Side-chain replacements in a minibinder against a putative pre-16S rRNA nuclease

The starting design is a 63-residue, three-helix minibinder that sits against a putative pre-16S rRNA nuclease, mainly by way of its first two helices. Every outcome here is judged from a predicted structure, so structures and outcomes alike are computed rather than measured.

Target sequence: MAEAGQRLILAFDYGTRRIGVAVGNEMLRSARELTPLTARDGIPDWNVVSRLLNEWQPDLLVVGLPLNMDGSESDMSTRARKFGNRLHGRFGKPCEMVDERGTTREAKLIAREAGHKGNYRQDSVDGIAAILILEGWFAHQEGLPGGRLSL

Starting design: SPREDFMLTYMMAFLRMVKLGLTNLTSKEKNELVDEAEAEVTEENKPELTEQARKEMEEYSKQ

Backbone model:
């Protein structure tokens, strides 16, 4: 298949116990959830990550960046950057950070609240969060509200 | 492979959207097109559908 202008993108919603994963296609600009990664103190099993990347052969990785509302780094945003740097360093894949402030952050909060009340399974909440991050990246590429941050 | 299956069904959905002149689809509507494409693909017809999608994408790119 031709790959020009048709990049396959994996998106990550970083967390210290679970990392949400979604896959999307740049041509259709749509995304679907994948099985979340388990993490221990913010560190996933890198063999599992390696198998995921070998299986999907993504052209680009994107990681959500949960900045404080004033744009300063939070503890979680610092950890998310480190995760993105490790993805790039270990696997040689391009990796971009996605500023979650605005619509992405609000939608993630709504999804997580629904999960706490039992309206969704936790795996689905993690996947939805990763989809929202990837949709935020698509919107930024189209010039819509939302943004990304380069590593 | 998951990549190949994903790319085929997403390409088929995109081509259908173009052929039907559909614009401004929601994420849900796009996923419905992908679901329909997934339902069409079998192991028997995957090579033919892949080649047809490749040819149609090539024609689209010339416009």
């Amino acid at each position: 298949m031709a790959e020009a202008g048709q990049r396959l993108i994996l998106a990550f919603d970083y967390g210290t116990r679970r990392i949400g994963v979604a896959v999307g296609n740049e041509m259709l600009r749509s995304a679907r959830e994948l099985t979340p990664l388990t993490a221990r103190d913010g560190i996933p099993d890198w063999n599992v990550v390696s198998r995921l990347l070998n299986e999907w052969q993504p052209d680009l990785l994107v990681v959500g960046l949960p900045l404080n509302m004033d744009g300063s780094e939070s503890d979680m945003s610092t950890r998310a950057r480190k995760f993105g740097n490790r993805l790039h360093g270990r696997f040689g894949k391009p990796c971009e950070m996605v500023d979650e402030r605005g619509t992405t952050r609000e939608a993630k909060l709504i999804a997580r609240e629904a999960g706490h009340k039992g309206n969704y399974r936790q795996d689905s909440v993690d996947g939805i969060a990763a989809i929202l991050i990837l949709e935020g990246w698509f919107a930024h590429q189209e010039g819509l509200p939302g943004g990304r941050l380069s590593l | 492979s998951p990549r190949e299956d994903f790319m085929l069904t997403y390409m088929m959905a995109f081509l259908r959207m173009v052929k039907l002149g559909l614009t401004n689809l929601t994420s849900k509507e796009k996923n419905e097109l992908v679901d329909e494409a997934e339902a069409e693909v079998t192991e028997e017809n995957k090579p033919e559908l892949t080649e047809q999608a490749r040819k149609e994408m090539e024609e689209y790119s010339k416009q």

Binder helix 1 covers a largely hydrophobic patch around target Leu8, Val23 and Trp56, then runs past the target loop carrying Met27 and Leu28. Helix 2 makes mostly polar contacts further along that loop, at target Ser30 and Arg32, and with target Glu135. Helix 3 reaches target Met27. Each variant is made from, and compared with, the current lead, which at first is the starting design. Replacements always refer to the binder.

K30D replaces a helix 2 lysine that hydrogen-bonds to the backbone of target Leu28 and lies against target Leu28 and Ser30, near the like charge of target Arg29. The predicted effect is negative. The aspartate forms a salt bridge with target Arg148 and bonds to the backbone of target Arg29, but gives up the original hydrogen bond and the Ser30 contact. Lysine's reach seems to be worth more than a better match of charges.

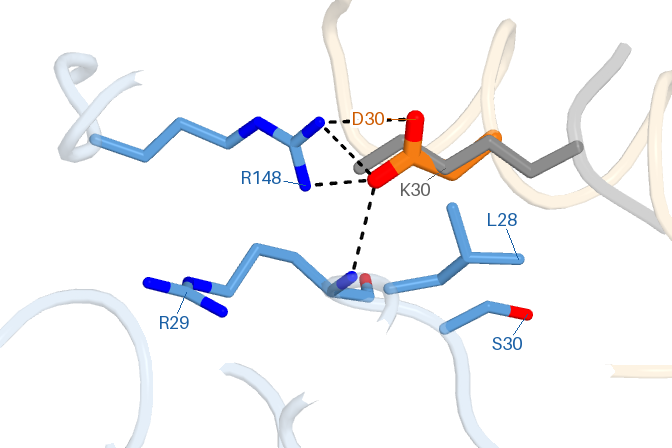
K30D beside target Leu28, Arg29, Ser30 and Arg148, with the old side chain in gray, the new one in orange and target residues in blue. Dashes in these pictures mark polar contacts in a single prediction; the text goes by what most predictions agree on, which may be fewer bonds.

At the start of helix 1, P2W replaces a proline resting on target Glu55 and Trp56. This variant has a negative predicted effect. Tryptophan meets the same residues, while binder Tyr10 loses touch with target Ser30. The large ring finds no new partner and may disturb how the helix sits.

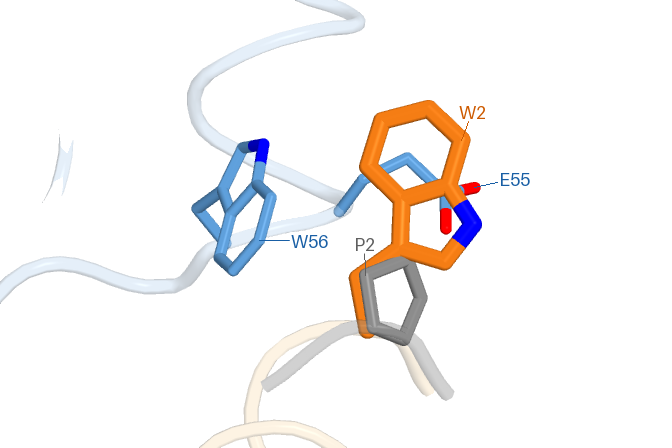
P2W with target Glu55 and Trp56.

E4W changes a helix 1 glutamate that only grazes target Met1. Its predicted effect is negative. The tryptophan has no lasting contact with the target, and the contacts do little to explain the decline.

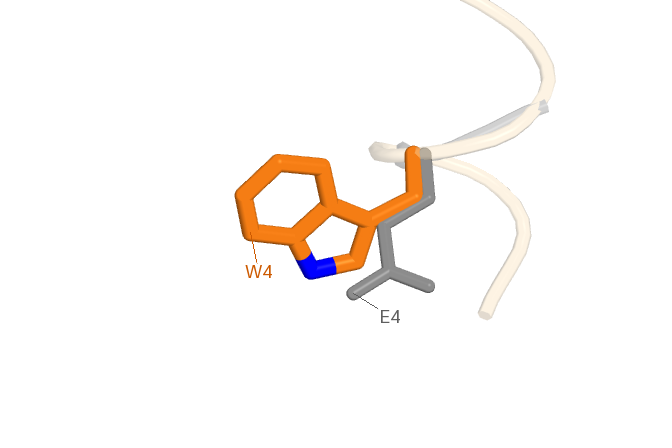
E4W, with no target residue near enough to be drawn.

In M7N, the outgoing helix 1 methionine lies against target Met1, Gln6 and Leu8. The effect is predicted to be negative. Asparagine only brushes target Leu8 and Asn25, and is probably too short and polar to fill the space that methionine occupies.

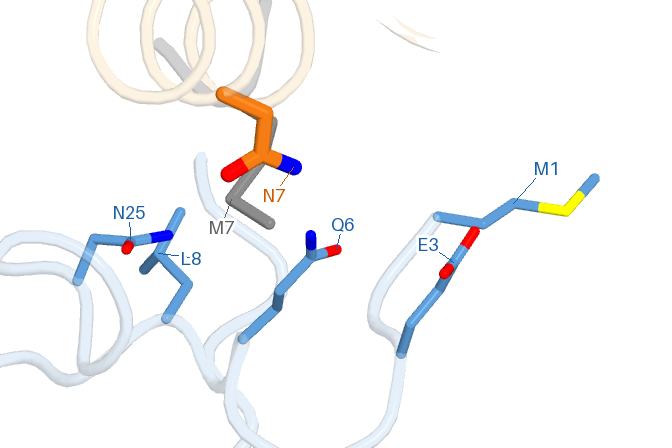
M7N among target Met1, Glu3, Gln6, Leu8 and Asn25.

D35W replaces a helix 2 aspartate that forms a salt bridge with target Arg32. The predicted effect is about neutral. The bridge disappears and tryptophan finds no stable partner, which suggests that this charge pair contributes little. The current lead keeps its aspartate.

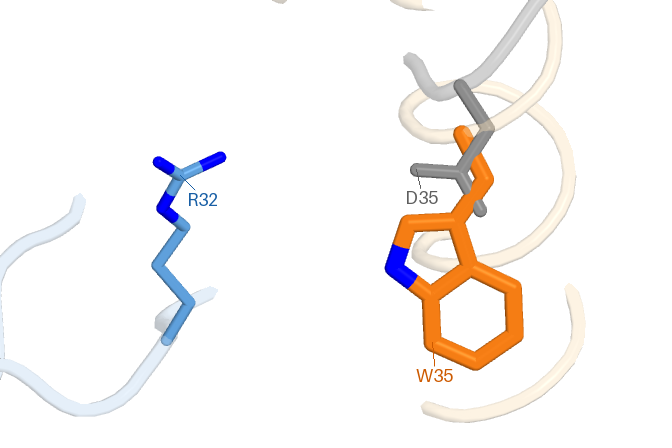
D35W with target Arg32.

M7I/M11Q changes two helix 1 methionines: binder Met7 touches target Met1, Gln6 and Leu8, and binder Met11 touches target Met1 and Met27. Together the replacements have a negative predicted effect. Isoleucine makes no consistent contact, and glutamine keeps only target Met27. Binder Arg3 gains side-chain packing with target Gln57, but binder Tyr10 and Asn31 lose interactions with target Ser30. Lost reach at position 7 would fit the M7N result, though the two replacements cannot be separated here.

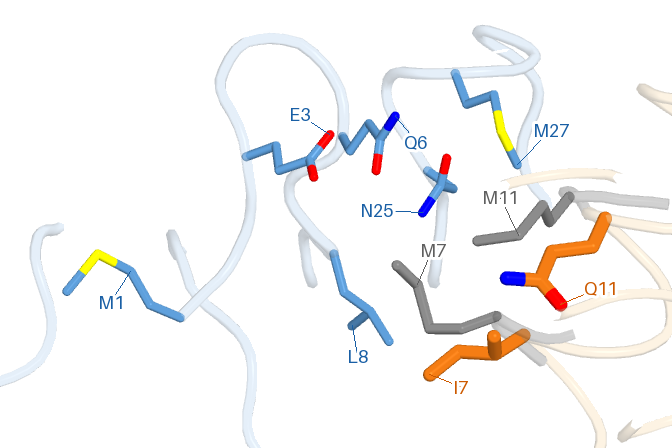
M7I/M11Q with target Met1, Gln6, Leu8, Asn25 and Met27.

Y10Q replaces a tyrosine in the middle of helix 1 that leans on target Asn25, Leu28 and Ser30. The predicted effect is positive, and this variant becomes the current lead. Glutamine stays against target Asn25 and Leu28. Binder Met7 now meets target Asn25 in place of binder Phe6, and binder Val34 reaches target Arg32. A slimmer polar side chain may suit this partly polar spot and let neighbouring residues settle.

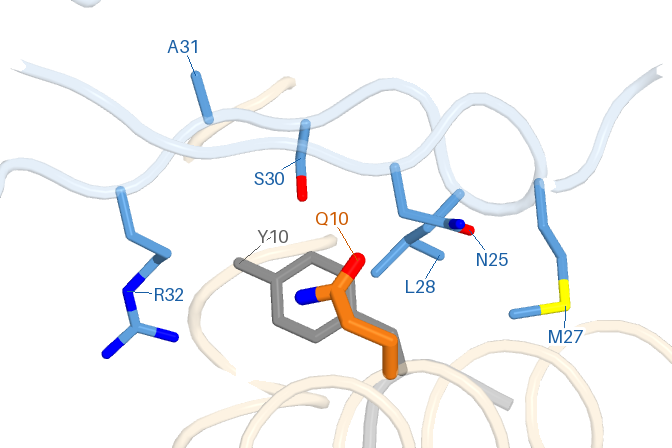
Y10Q with target Asn25, Met27, Leu28, Ser30 and Arg32.

Further along helix 1, F14Q/M17W replaces a phenylalanine in contact with target Met27 and a methionine in contact with target Leu28. The pair has a strongly negative predicted effect. Both new side chains keep those partners, and binder Arg3 and Asn31 gain hydrogen bonds involving backbone atoms, but binder Met7 leaves target Leu8. Glutamine may cover the hydrophobic loop poorly, or tryptophan may crowd it; the variant does not say which.

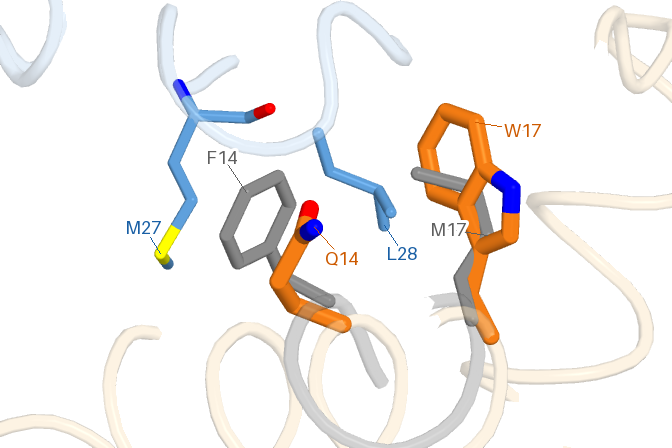
F14Q/M17W with target Met27 and Leu28.

S61L changes a serine near the end of helix 3 that has no regular contact with the target. The predicted effect is essentially neutral, and the replacement is not kept. Leucine just skims target Gln6, probably too lightly to matter.

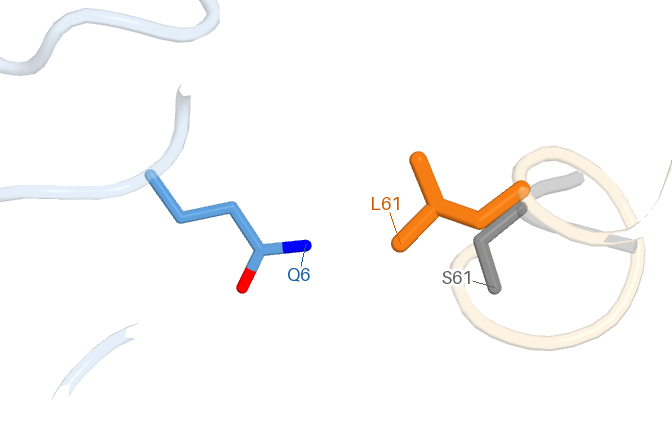
S61L with target Gln6.

Also in helix 3, M57F replaces the methionine that reaches target Met27. This comes out about neutral in the prediction, leaving the current lead unchanged. Phenylalanine keeps that contact and adds target Gln6. The position appears to accept either hydrophobic side chain, and an added contact need not bring a gain.

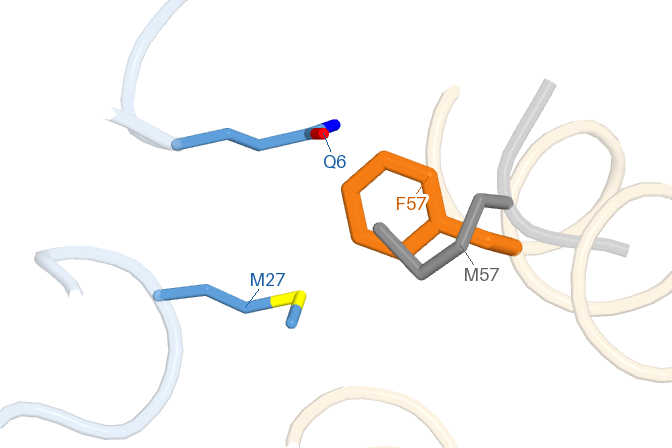
M57F with target Gln6 and Met27.

M17L/N31Y replaces binder Met17, which rests on target Leu28, and binder Asn31 in helix 2, which in the current lead only brushes target Ser30, Ala31 and Arg32. The predicted effect is strongly negative. Leucine hardly reaches target Leu28, while tyrosine presses against target Ser30, Ala31 and Tyr120. The binder shifts on the target, and its Val34 loses target Arg32. The bulky ring may force that shift, but the shorter leucine could share responsibility.

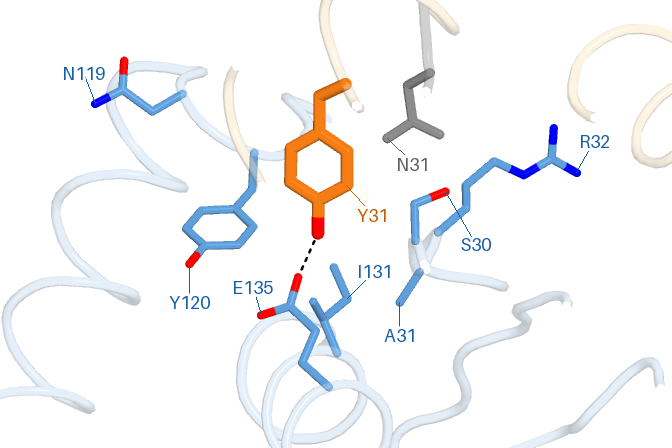
N31Y with target Ser30, Ala31, Arg32, Tyr120 and Glu135.

P2I/A13G changes two helix 1 residues, the proline against target Glu55 and Trp56 and an alanine in slight contact with target Leu28. A positive effect is predicted, so both replacements join Y10Q in the current lead. Isoleucine and glycine keep the same partners, and the differences appear elsewhere. Binder Ser27 now lies against target Ser30 and bonds to the backbone of target Ala31, and binder Asn31 gains a backbone hydrogen bond with target Arg32. Binder Arg3, Gln10 and Val34 lose packing with target Trp56, Leu28 and Arg32, respectively. A small adjustment that favors the helix 2 hydrogen bonds may explain the gain, though neither replacement can be credited alone.

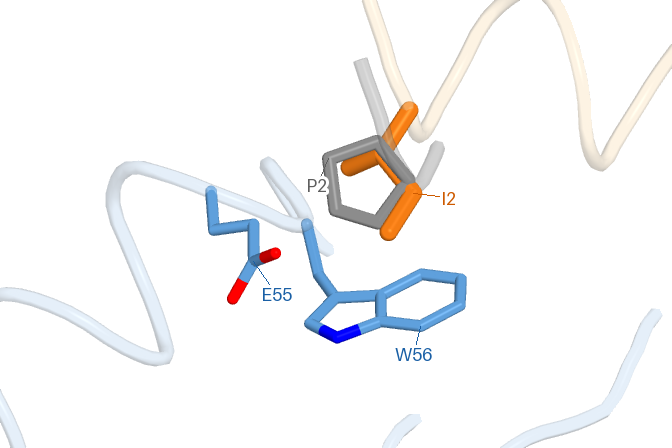
P2I with target Glu55 and Trp56.

R3F/E58R replaces a helix 1 arginine and a helix 3 glutamate. The arginine touches target Leu8, bonds to the backbone of target Gln57 and forms a salt bridge with target Asp59, while the glutamate has no persistent target partner. The predicted effect is large and negative. Phenylalanine lies against target Leu8 and Gln57 but cannot supply the polar interactions, binder Arg58 finds no partner, and binder Met7 loses target Leu8. Removing binder Arg3 is the likelier cause, although it is not tested alone.

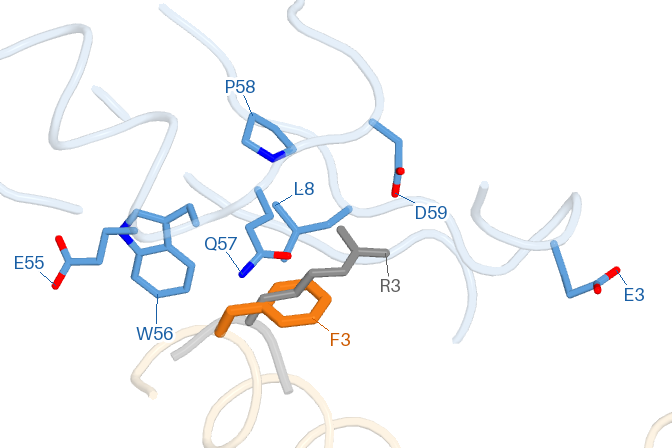
R3F with target Leu8, Trp56, Gln57 and Asp59.

M17E/K30Y alters two binder residues that meet target Leu28; the lysine also bonds to its backbone and touches target Ser30. For this variant the predicted effect is strongly negative. Glutamate pairs with target Arg148, and tyrosine lies against target Ser30 and Arg148, so both let go of Leu28. The binder moves, its Met11 and Phe14 leaving target Met27 and its Gln10 trading target Asn25 for a hydrogen bond to target Ser30. New polar contacts, including a salt bridge from binder Glu38 to target Arg32, apparently cannot make up for uncovering the hydrophobic loop.

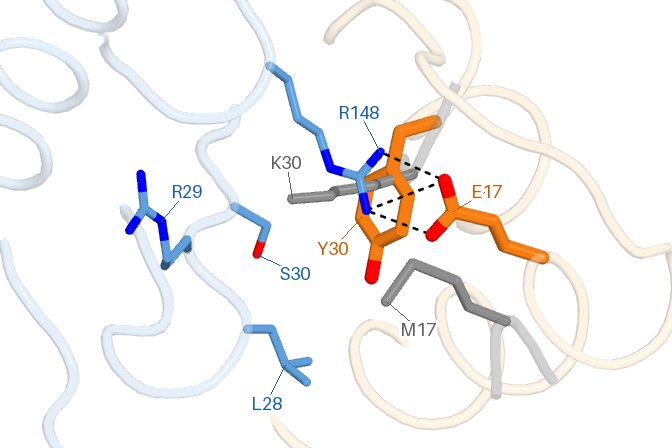
M17E/K30Y with target Leu28, Arg29, Ser30 and Arg148.

F6I replaces the helix 1 phenylalanine that sits among target Leu8, Val23, Gly24 and Trp56. A strongly negative effect is predicted. Isoleucine keeps target Leu8 and Trp56 but no longer reaches the strand at target Val23 and Gly24. Binder Ile2 also comes away from target Glu55 and Trp56, and binder Arg3 from target Leu8, despite small gains at target Gln57 and Asn25. The broad ring probably anchors this end of the helix in a way that a shorter, branched side chain cannot.

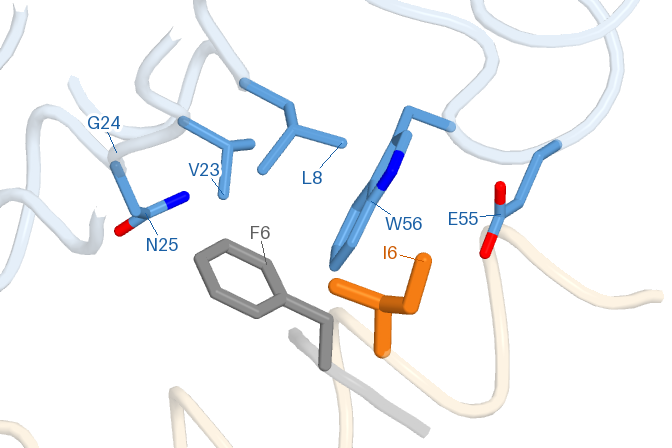
F6I among target Leu8, Val23, Gly24 and Trp56.

Q10M changes the helix 1 glutamine, which in the current lead rests against target Asn25. The predicted effect is negative by a wide margin. Methionine touches both target Asn25 and Leu28, while binder Ser27 loses its packing with target Ser30. These small changes do not account for so large a drop. Since glutamine also outperforms tyrosine, a compact polar amide may be what this site prefers.

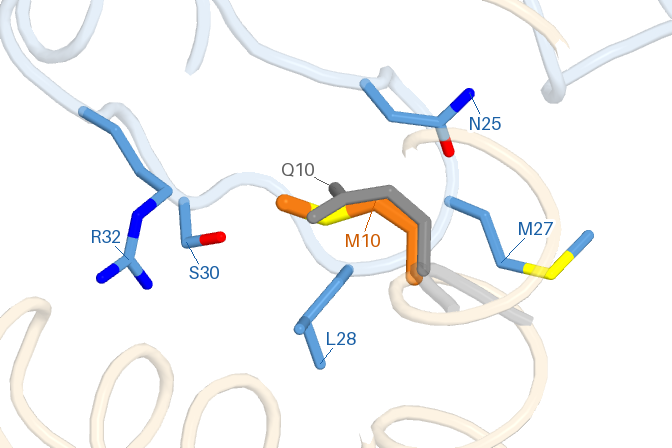
Q10M with target Asn25, Met27, Leu28, Ser30 and Arg32.

N31S replaces the helix 2 asparagine, which now hydrogen-bonds with target Ser30, Ala31 and Arg32, partly through backbone atoms, and lies against that arginine. The replacement has a negative predicted effect. Serine holds no lasting contact, binder Ser27 loses target Ser30 and Ala31, and binder Phe14 loses target Leu28, although binder Glu38 pairs with target Arg32. Serine is probably too short to support the network. Taken with the earlier variant containing N31Y, this suggests a site sized for asparagine.

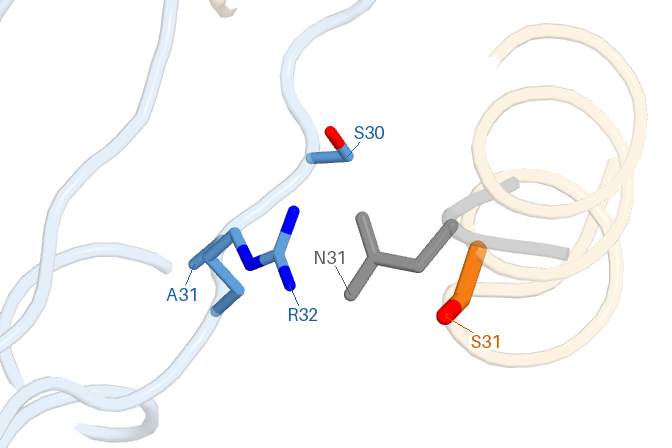
N31S with target Ser30, Ala31 and Arg32.

V34A trims a helix 2 valine that has only glancing contact with target Leu28 and Arg32. The effect is predicted to be about neutral, and the valine stays. Alanine still grazes target Leu28, and binder Gln10 regains contact with that leucine. The position seems to carry little of the interface.

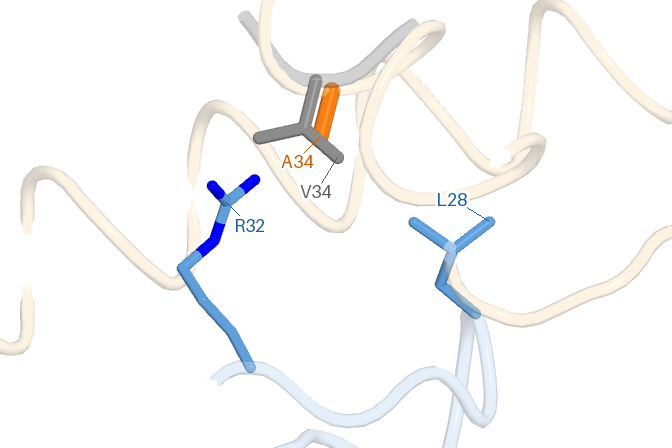
V34A with target Leu28 and Arg32.

K30V replaces the binder lysine that bonds to the backbone of target Leu28 and lies along target Leu28 and Ser30. Its predicted effect is strongly negative. Valine touches both residues, but its side chain cannot make the hydrogen bond. Binder Met17 loses target Leu28, while binder Phe14 picks up target Leu151. Aspartate, tyrosine and valine all forfeit the same backbone bond, which points to a need for a long side chain ending in a hydrogen-bond donor.

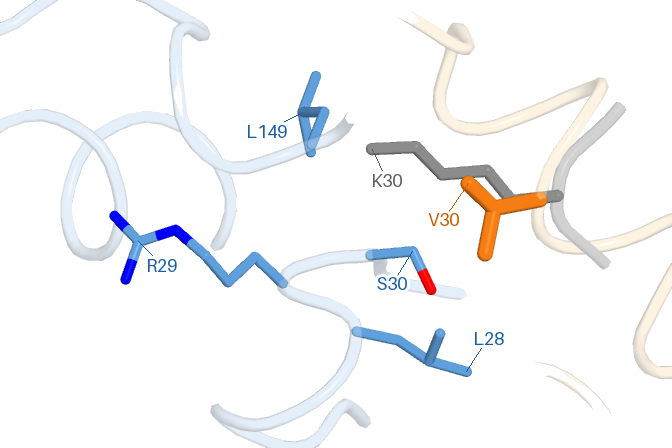
K30V with target Leu28, Arg29, Ser30 and Leu149.

The best design overall is P2I/Y10Q/A13G. Its predicted effect relative to the starting design is strongly positive, and its interface is modelled with confidence.

Final design: SIREDFMLTQMMGFLRMVKLGLTNLTSKEKNELVDEAEAEVTEENKPELTEQARKEMEEYSKQ

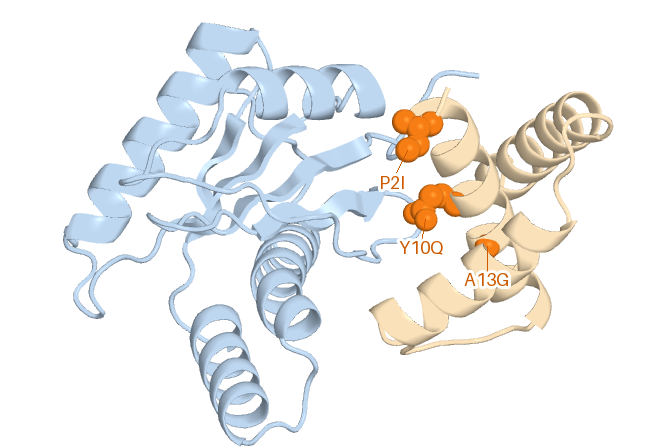
The whole final complex, with the target in pale blue, the binder in pale orange and the side chains that differ from the start as orange spheres.

Against this target, the predictions favor a first helix anchored by an aromatic ring, binder Phe6, in the patch formed by target Leu8, Val23, Gly24 and Trp56, with the long, flexible binder Met7 beside it. At binder position 10, next to target Asn25, they prefer glutamine to tyrosine or methionine. They also favor keeping binder Arg3 paired with target Asp59, covering target Met27 and Leu28 with the hydrophobic binder Met11, Phe14 and Met17, and combining binder Ile2 with Gly13, although those preferences rest on paired replacements.

On helix 2, the predictions favor side chains that can hydrogen-bond to the target loop: binder Lys30 reaching the backbone of target Leu28, and binder Asn31, alongside Ser27, engaging target Ser30 to Arg32. They disfavor shortening binder residues 6, 7, 30 or 31, placing tryptophan at binder positions 2 or 4, and trading contacts with the loop for a salt bridge to target Arg148. The replacements tried at binder positions 34, 35, 57 and 61 make little predicted difference, so those positions appear to leave the most room for variation.